# Design review: a minibinder for a STAS domain

The starting design was a 66-residue minibinder whose second and third helices lay across the strands and an adjoining helix of its target, a STAS domain-containing protein from the PVC group. All structures and binding outcomes described here were computed, not measured.

Target sequence: MYLFEIDKPNNSMHIMLADHFTEEEALELLEKCKARIEEVNPEYKILCDLTALETFEHPAKMIYRNIMDLFNATGAKKIIRLFSDPRQTFGMNIMSTFHYTDDVEIVSTDSLLHALKHLK

Starting binder sequence: SLLKEAKRALEEFKNASKEGREKILQKILKSFLKSKNSANSEADEKELIRLYKIFKKFIKLARKKK

Binder helix 2 followed the target's N-terminal strand, with Leu25, Leu29 and Leu33 resting along it. The binder's Gln26 hydrogen-bonded to the backbone of target Phe4, while its Lys30 and Lys36 formed salt bridges with target Glu5 and Asp7. Binder Phe32 reached across to Leu112 and Leu116 on the target helix.

From binder helix 3, Glu45 and Ile49 leaned on target Leu113, and Tyr52 hydrogen-bonded to target Asp49 and Thr51. The binder's Phe55 and Ile59 covered a nonpolar patch made of target Met1, Leu3 and Met16.

Each candidate carried changes to the binder and was compared with the reference, the best design up to that point.

## The strand face and its nonpolar patch

The first candidate changed Phe55 to Ala, removing a ring that lay on target Leu3 and Met16. This was predicted to diminish binding sharply, and the binder could not be placed reliably. Alanine was probably too small to cover those nonpolar side chains.

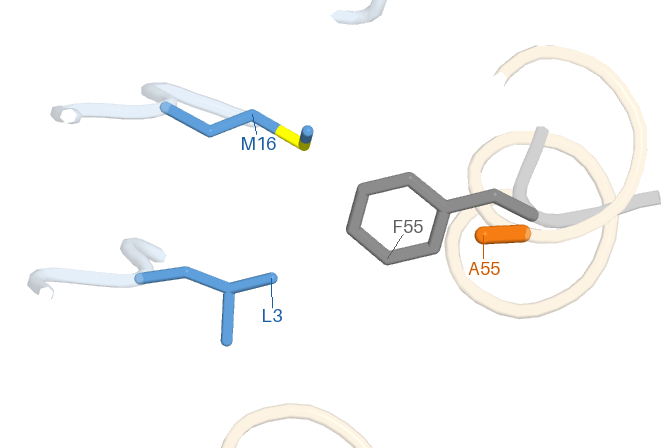
Phe55 to Ala beside target Leu3 and Met16, with the old side chain gray, the new one orange and target residues blue. Only one of the repeated predictions is pictured each time, with dashes for its possible hydrogen bonds; the description keeps to bonds found in a majority of the models.

The next combined Leu29 to His, Lys30 to Ile and Ile49 to Arg. The original leucine and lysine touched target Glu5, and the isoleucine touched target Leu113. The candidate was far inferior by the score, with no dependable bound structure. Polar groups at packing positions or the lost salt bridge could have been responsible.

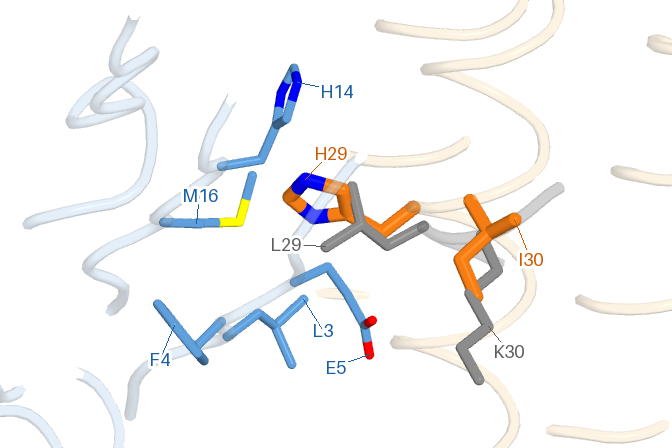
Leu29 to His and Lys30 to Ile near target Leu3, Glu5 and His14.

Leu25 to Tyr, Lys30 to Arg and Glu45 to Ile altered residues that met, respectively, target Met1 and Leu3, target Glu5 and target Leu113. Predicted binding was essentially unchanged, and the starting design remained the reference. Tyrosine kept the same partners and arginine kept the salt bridge, while the new isoleucine only grazed target Leu113. Gains and losses in packing elsewhere may have balanced out.

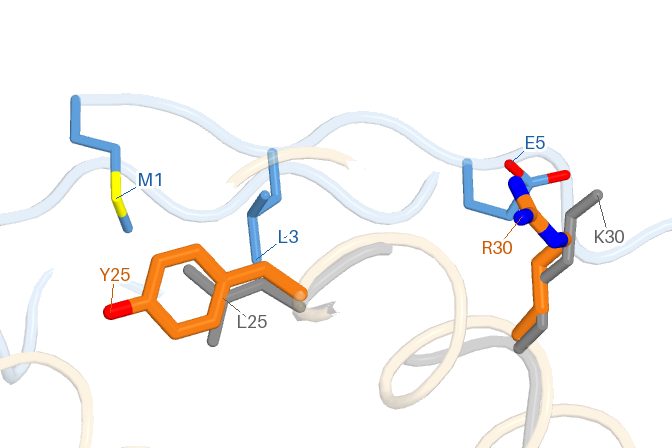
Leu25 to Tyr and Lys30 to Arg with target Met1, Leu3 and Glu5.

Leu33 to Ser shortened a side chain nestled among target Glu5, Asp7 and His14. The change was predicted to diminish binding greatly, and left the binder's placement uncertain. Although these target residues are polar, their carbon atoms offer a packing surface that a small hydroxyl-bearing side chain probably could not cover.

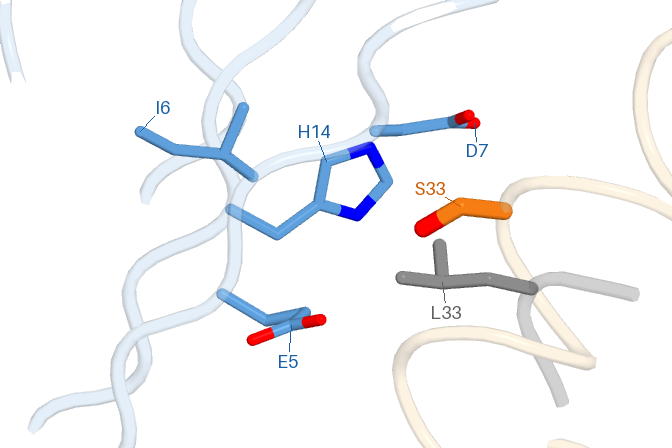
Leu33 to Ser among target Glu5, Asp7 and His14.

## The rim near the target's N-terminus

Lys66 to Arg changed the binder's last residue, which only brushed target Asp19 and His20. The candidate was level with the reference by the score and was not kept. Arginine formed a salt bridge with target Asp19, but an ion pair at a chain end may gain little against competition from water.

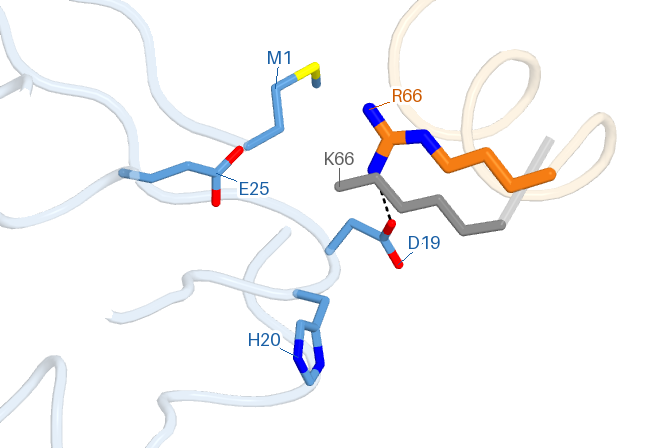
Lys66 to Arg near target Asp19 and His20.

Glu22 to Gln removed a charge from a residue in marginal contact with target Leu3. Predicted binding hardly moved, so this change was also left behind. Glutamine hydrogen-bonded to the backbone of target Tyr2, while binder Ala62 lost touch with target Met1. The new bond may simply have replaced one to water.

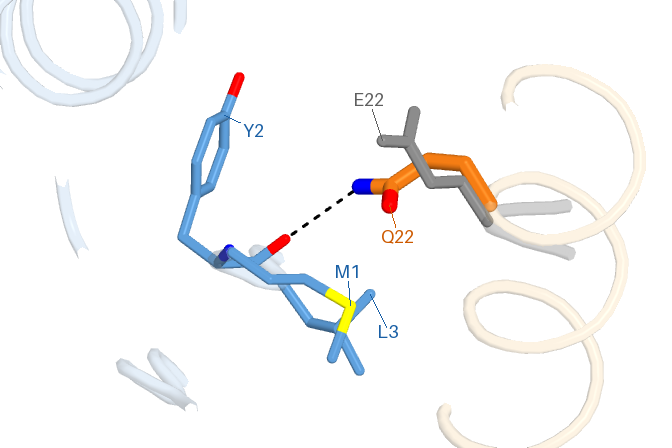
Glu22 to Gln beside target Met1, Tyr2 and Leu3.

## Binder helix 2 along the first strand

Leu29 to Ala, Leu33 to Lys and Ala62 to Gly came together. Both leucines had rested on target Glu5, the second also on target Asp7 and His14, and the alanine on target Met1. By the score this candidate was far inferior, and no reliable complex emerged. Lysine's potential attraction to the nearby acids apparently did not offset lost packing or a helix-weakening glycine.

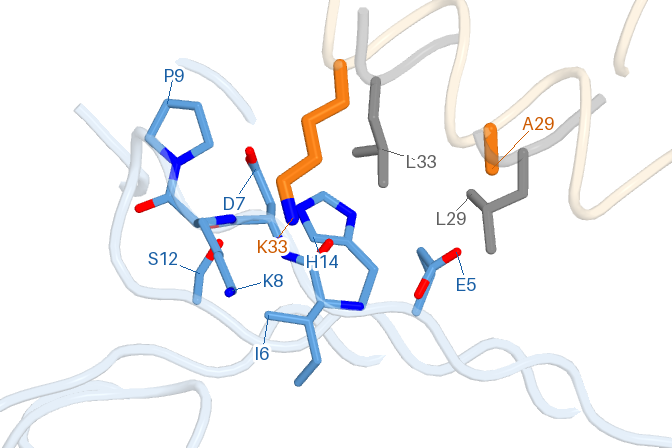
Leu33 to Lys and Leu29 to Ala, overlaid on the reference pose, near target Glu5, Asp7 and His14.

Another candidate carried Leu25 to Ile, Gln26 to Glu and Phe32 to Met. The leucine had touched target Met1 and Leu3, the glutamine the backbone of target Phe4, and the ring target Leu112 and Leu116. The set was predicted to diminish binding severely and gave no trustworthy placement. Losing the ring or glutamine's hydrogen-bond donor could have mattered, but their effects were not separable.

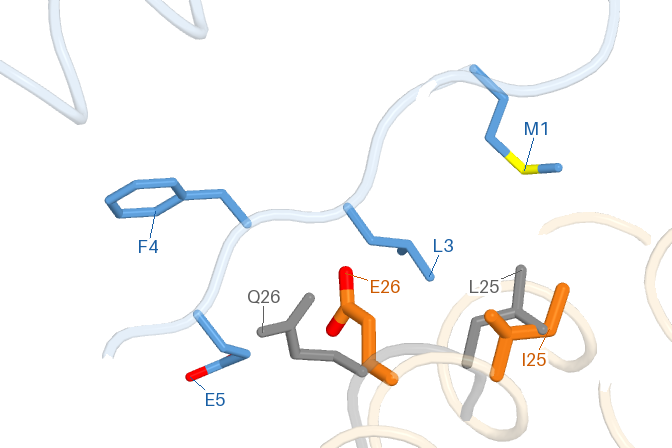
Leu25 to Ile and Gln26 to Glu with target Met1, Leu3 and Phe4.

Leu33 to Ile reshaped the side chain lying on target Glu5, Asp7 and His14. It was predicted to boost binding, and this candidate became the reference. Isoleucine kept those partners, while new contacts joined binder Leu29 to target Leu3, binder Phe32 to target His14, and binder Lys36 to target Leu119. Branching nearer the backbone at the same size may have seated the helix more snugly.

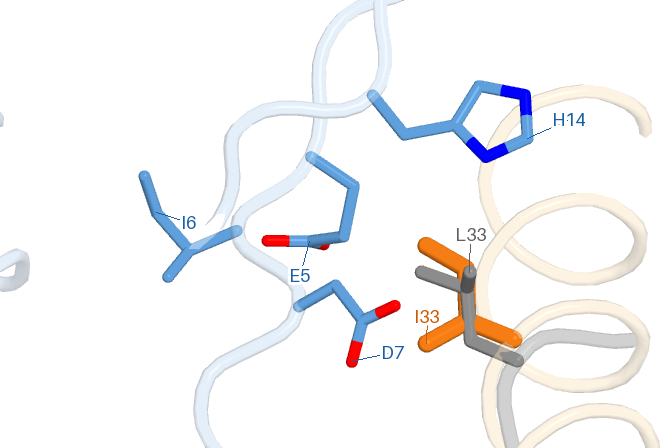
Leu33 to Ile against target Glu5, Asp7 and His14.

With Ile33 carried forward in the binder, Lys30 to Arg was tried alone. In this reference the lysine rested on target Glu5 without a salt bridge. The candidate was neither superior nor inferior by the score and was set aside. Arginine made the same contact, suggesting that either long, basic side chain served.

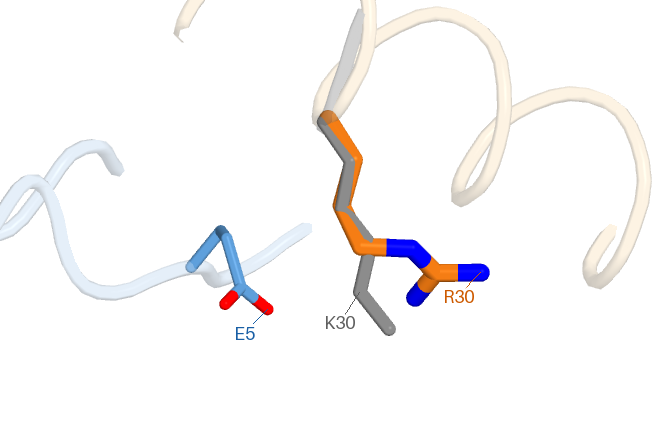
Lys30 to Arg beside target Glu5.

Lys36 to Leu replaced a residue that paired with target Asp7 and lay against target Leu116 and Leu119. Predicted binding stayed about the same, and lysine was retained. Leucine touched target Leu116 and Lys120, with a backbone hydrogen bond to the latter. These contacts, along with shifts elsewhere, may have compensated for the missing salt bridge.

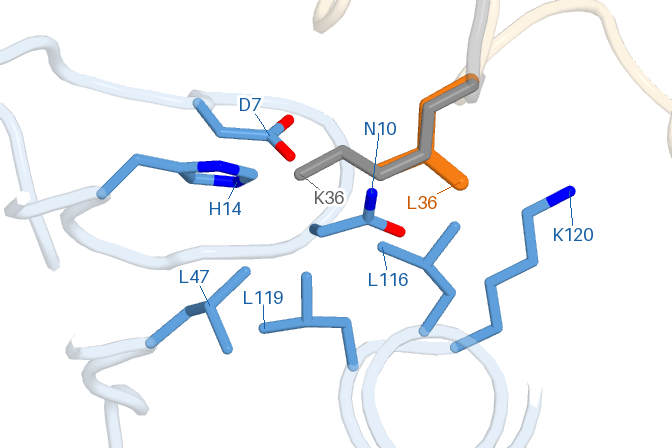
Lys36 to Leu near target Asp7, Leu116, Leu119 and Lys120.

Leu25 to Met, Lys30 to Arg and Asn37 to Met spanned helix 2. The leucine had met target Met1 and Leu3, and the lysine target Glu5; the asparagine had hydrogen-bonded to target Asp7 and Asn10 and touched target Pro9. The result was far inferior by the score, without a well-defined binding mode. Since the arginine alone was neutral, suspicion fell on the methionines, one of which removed asparagine's hydrogen-bonding amide.

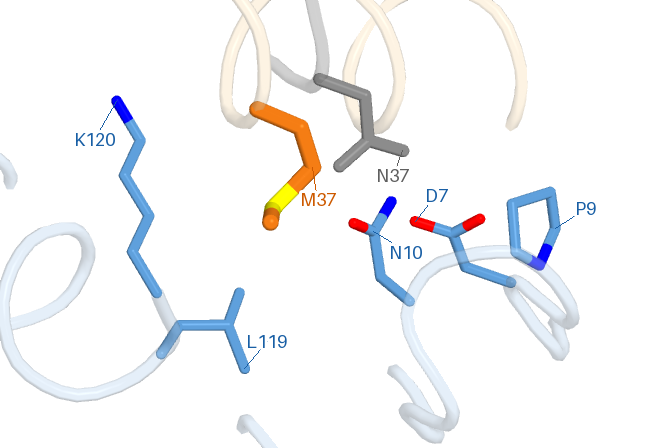
Asn37 to Met beside target Asp7, Pro9 and Asn10.

## Binder helix 3 and its neighbors

Lys30 to Phe, Phe32 to Leu and Lys56 to Arg affected, in turn, packing on target Glu5, packing on target His14 and Leu112, and a hydrogen bond to target Thr51. Together they were predicted to diminish binding greatly. The modeled complex was too uncertain to interpret, although the smaller side chain at binder position 32 plausibly contributed.

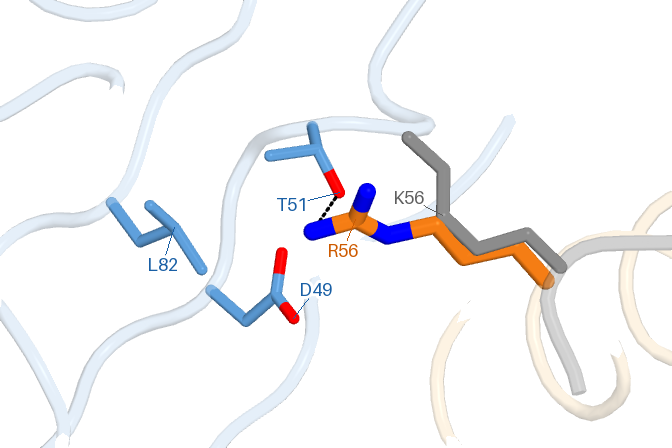
Lys56 to Arg near target Asp49, Thr51 and Leu82.

Phe55 to Leu exchanged the ring over target Leu3 and Met16 for a smaller hydrophobic group. The candidate was comparable by the score, and phenylalanine stayed. Leucine held on to target Met16 alone, and binder Tyr52 traded its hydrogen bond to target Thr51 for one to target His14. Taken with the alanine result, this suggested that the position needed nonpolar bulk but not necessarily a ring.

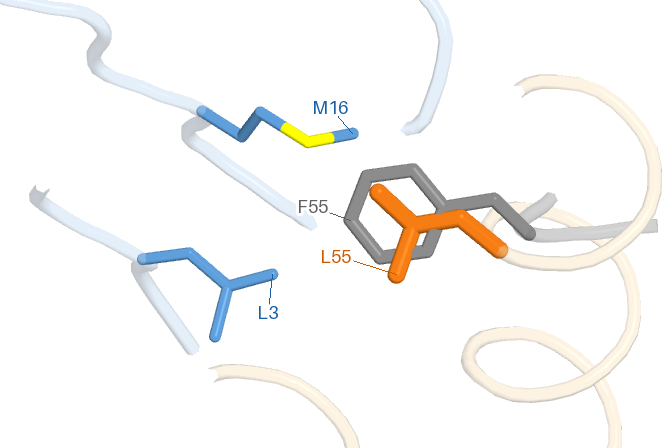
Phe55 to Leu over target Leu3 and Met16.

The next candidate joined Lys30 to Tyr, Ala39 to Asn and Ile49 to Trp. The lysine had leaned on target Glu5, the loop alanine had skimmed target Lys120, and the isoleucine had rested on target Leu113. It proved far inferior by the score and could not be positioned with confidence. Tryptophan may have crowded the target helix, though no single change was isolated.

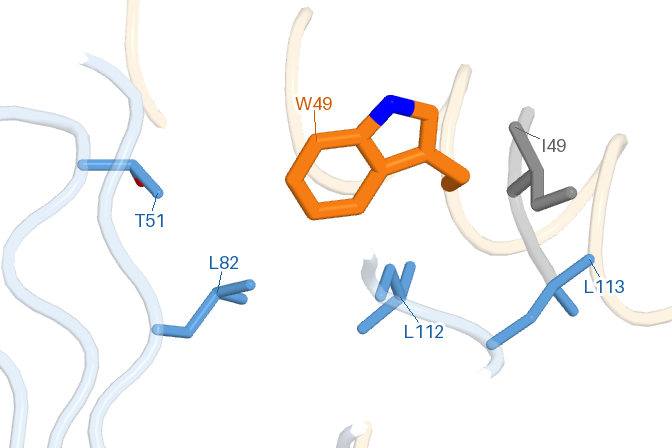
Ile49 to Trp near target Leu82, Leu112 and Leu113.

Leu25 to Phe, Tyr52 to Arg and Ile59 to Val followed. The leucine and isoleucine had shared the target's Met1, Leu3 and Met16 patch, while the tyrosine bonded to target Asp49 and Thr51 and touched target Leu112. These changes were predicted to diminish binding steeply, leaving no credible bound arrangement. Flexible arginine may have been a poor substitute for a flat ring despite the nearby acid, or the resized hydrophobic residues may have fitted badly.

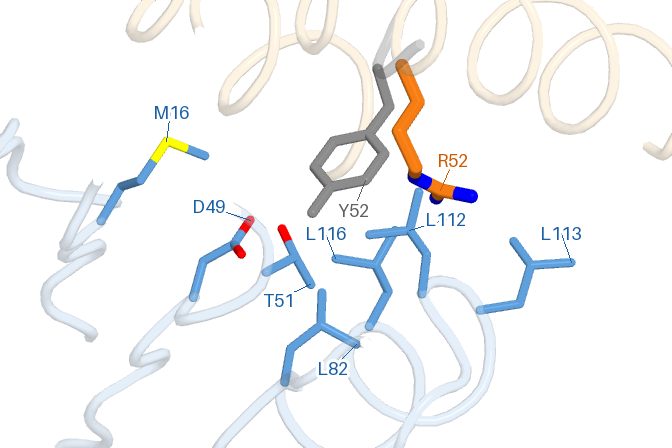
Tyr52 to Arg, overlaid on the reference pose, near target Asp49, Thr51 and Leu112.

## The surface around target His14

Phe32 to Leu, now on its own, removed the ring touching target His14 and Leu112. The candidate was inferior by the score. Leucine found no consistent partner, and other contacts lapsed, including that of binder Leu29 with target His14. Phenylalanine's reach seemed necessary to span this gap.

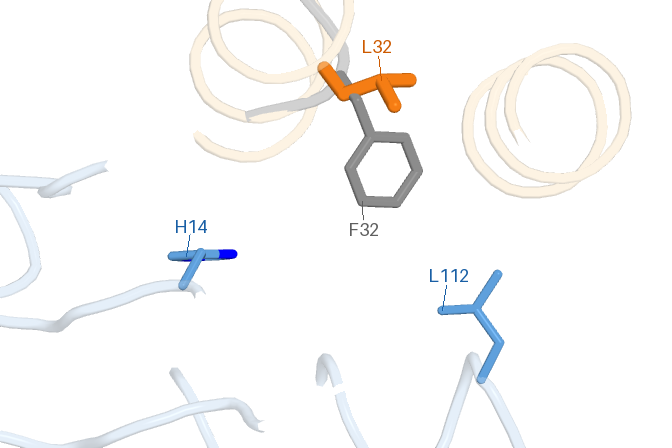
Phe32 to Leu with target His14 and Leu112.

Ile33 to Val trimmed a carbon from the side chain on target Glu5, Asp7 and His14. This was predicted to diminish binding, so isoleucine remained. Valine touched the same residues, but binder Lys36 left target Leu116 and Leu119 and bonded to target His14. Branching near the backbone was apparently insufficient without isoleucine's volume.

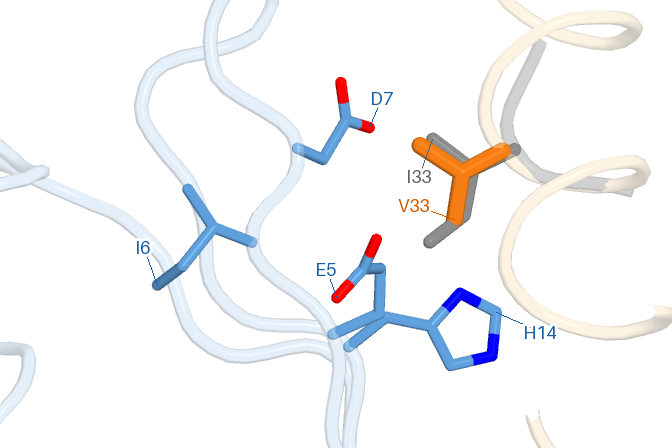
Ile33 to Val among target Glu5, Asp7 and His14.

Leu29 to Phe, Tyr52 to His and Arg63 to Ala were made together. The leucine had touched target Leu3, Glu5 and His14; the tyrosine had bonded to target Asp49 and Thr51; and the arginine had formed salt bridges with target Asp19 and Glu54. The combination was predicted to boost binding and became the reference.

Phenylalanine kept the leucine's partners and extended to target Phe4, Ile15 and Met16. Histidine preserved the bond to target Asp49 and lay against target Thr51 and Leu112, while alanine merely touched target Asp19. Broader coverage of the strands was a plausible source of the gain, but none of these changes was tested alone.

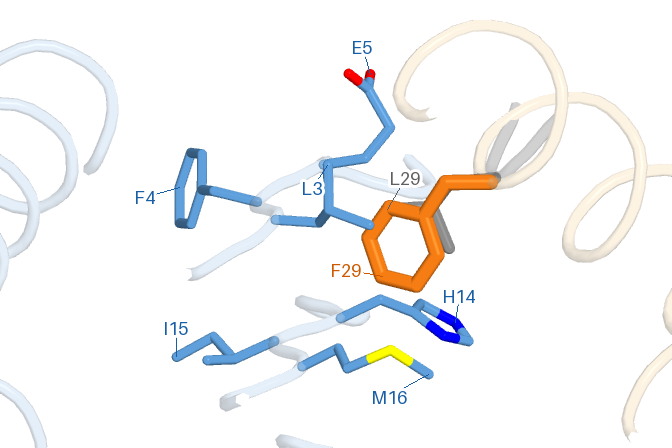
Leu29 to Phe with target Leu3, Phe4, Glu5, His14, Ile15 and Met16.

## The interface as a whole

The best design carried Leu29 to Phe, Leu33 to Ile, Tyr52 to His and Arg63 to Ala. It was far superior to the starting design by the score, and its interface was predicted with confidence.

Final binder sequence: SLLKEAKRALEEFKNASKEGREKILQKIFKSFIKSKNSANSEADEKELIRLHKIFKKFIKLAAKKK

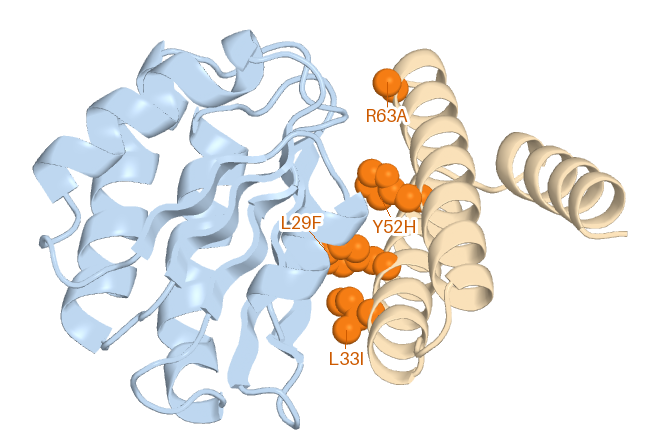
The final complex, with the target pale blue, the binder pale orange and side chains that differ from the start as orange spheres.

The predictions favored well-fitted hydrophobic side chains across the target's strands. The clearest preferences in the binder were isoleucine at 33 against target Glu5, Asp7 and His14, phenylalanine at 32 reaching target Leu112, and phenylalanine or leucine at 55 over target Met16. Phenylalanine at binder position 29 was favored as part of a combination, alongside a ring at 52 that could still hydrogen-bond to target Asp49.

Around this core, the best model retained binder Gln26 and Asn37 as hydrogen-bonding partners and Leu25, Ile49 and Ile59 for packing, although their individual worth was not established. Salt bridges looked more negotiable: adding one at binder position 66 or removing one at 36 left predicted binding similar, and the best design did without those at 63. The predictions argued against shrinking binder positions 32 and 33 or cutting 55 down to alanine and, less directly, against putting charged side chains at the packing positions 33, 49 and 52.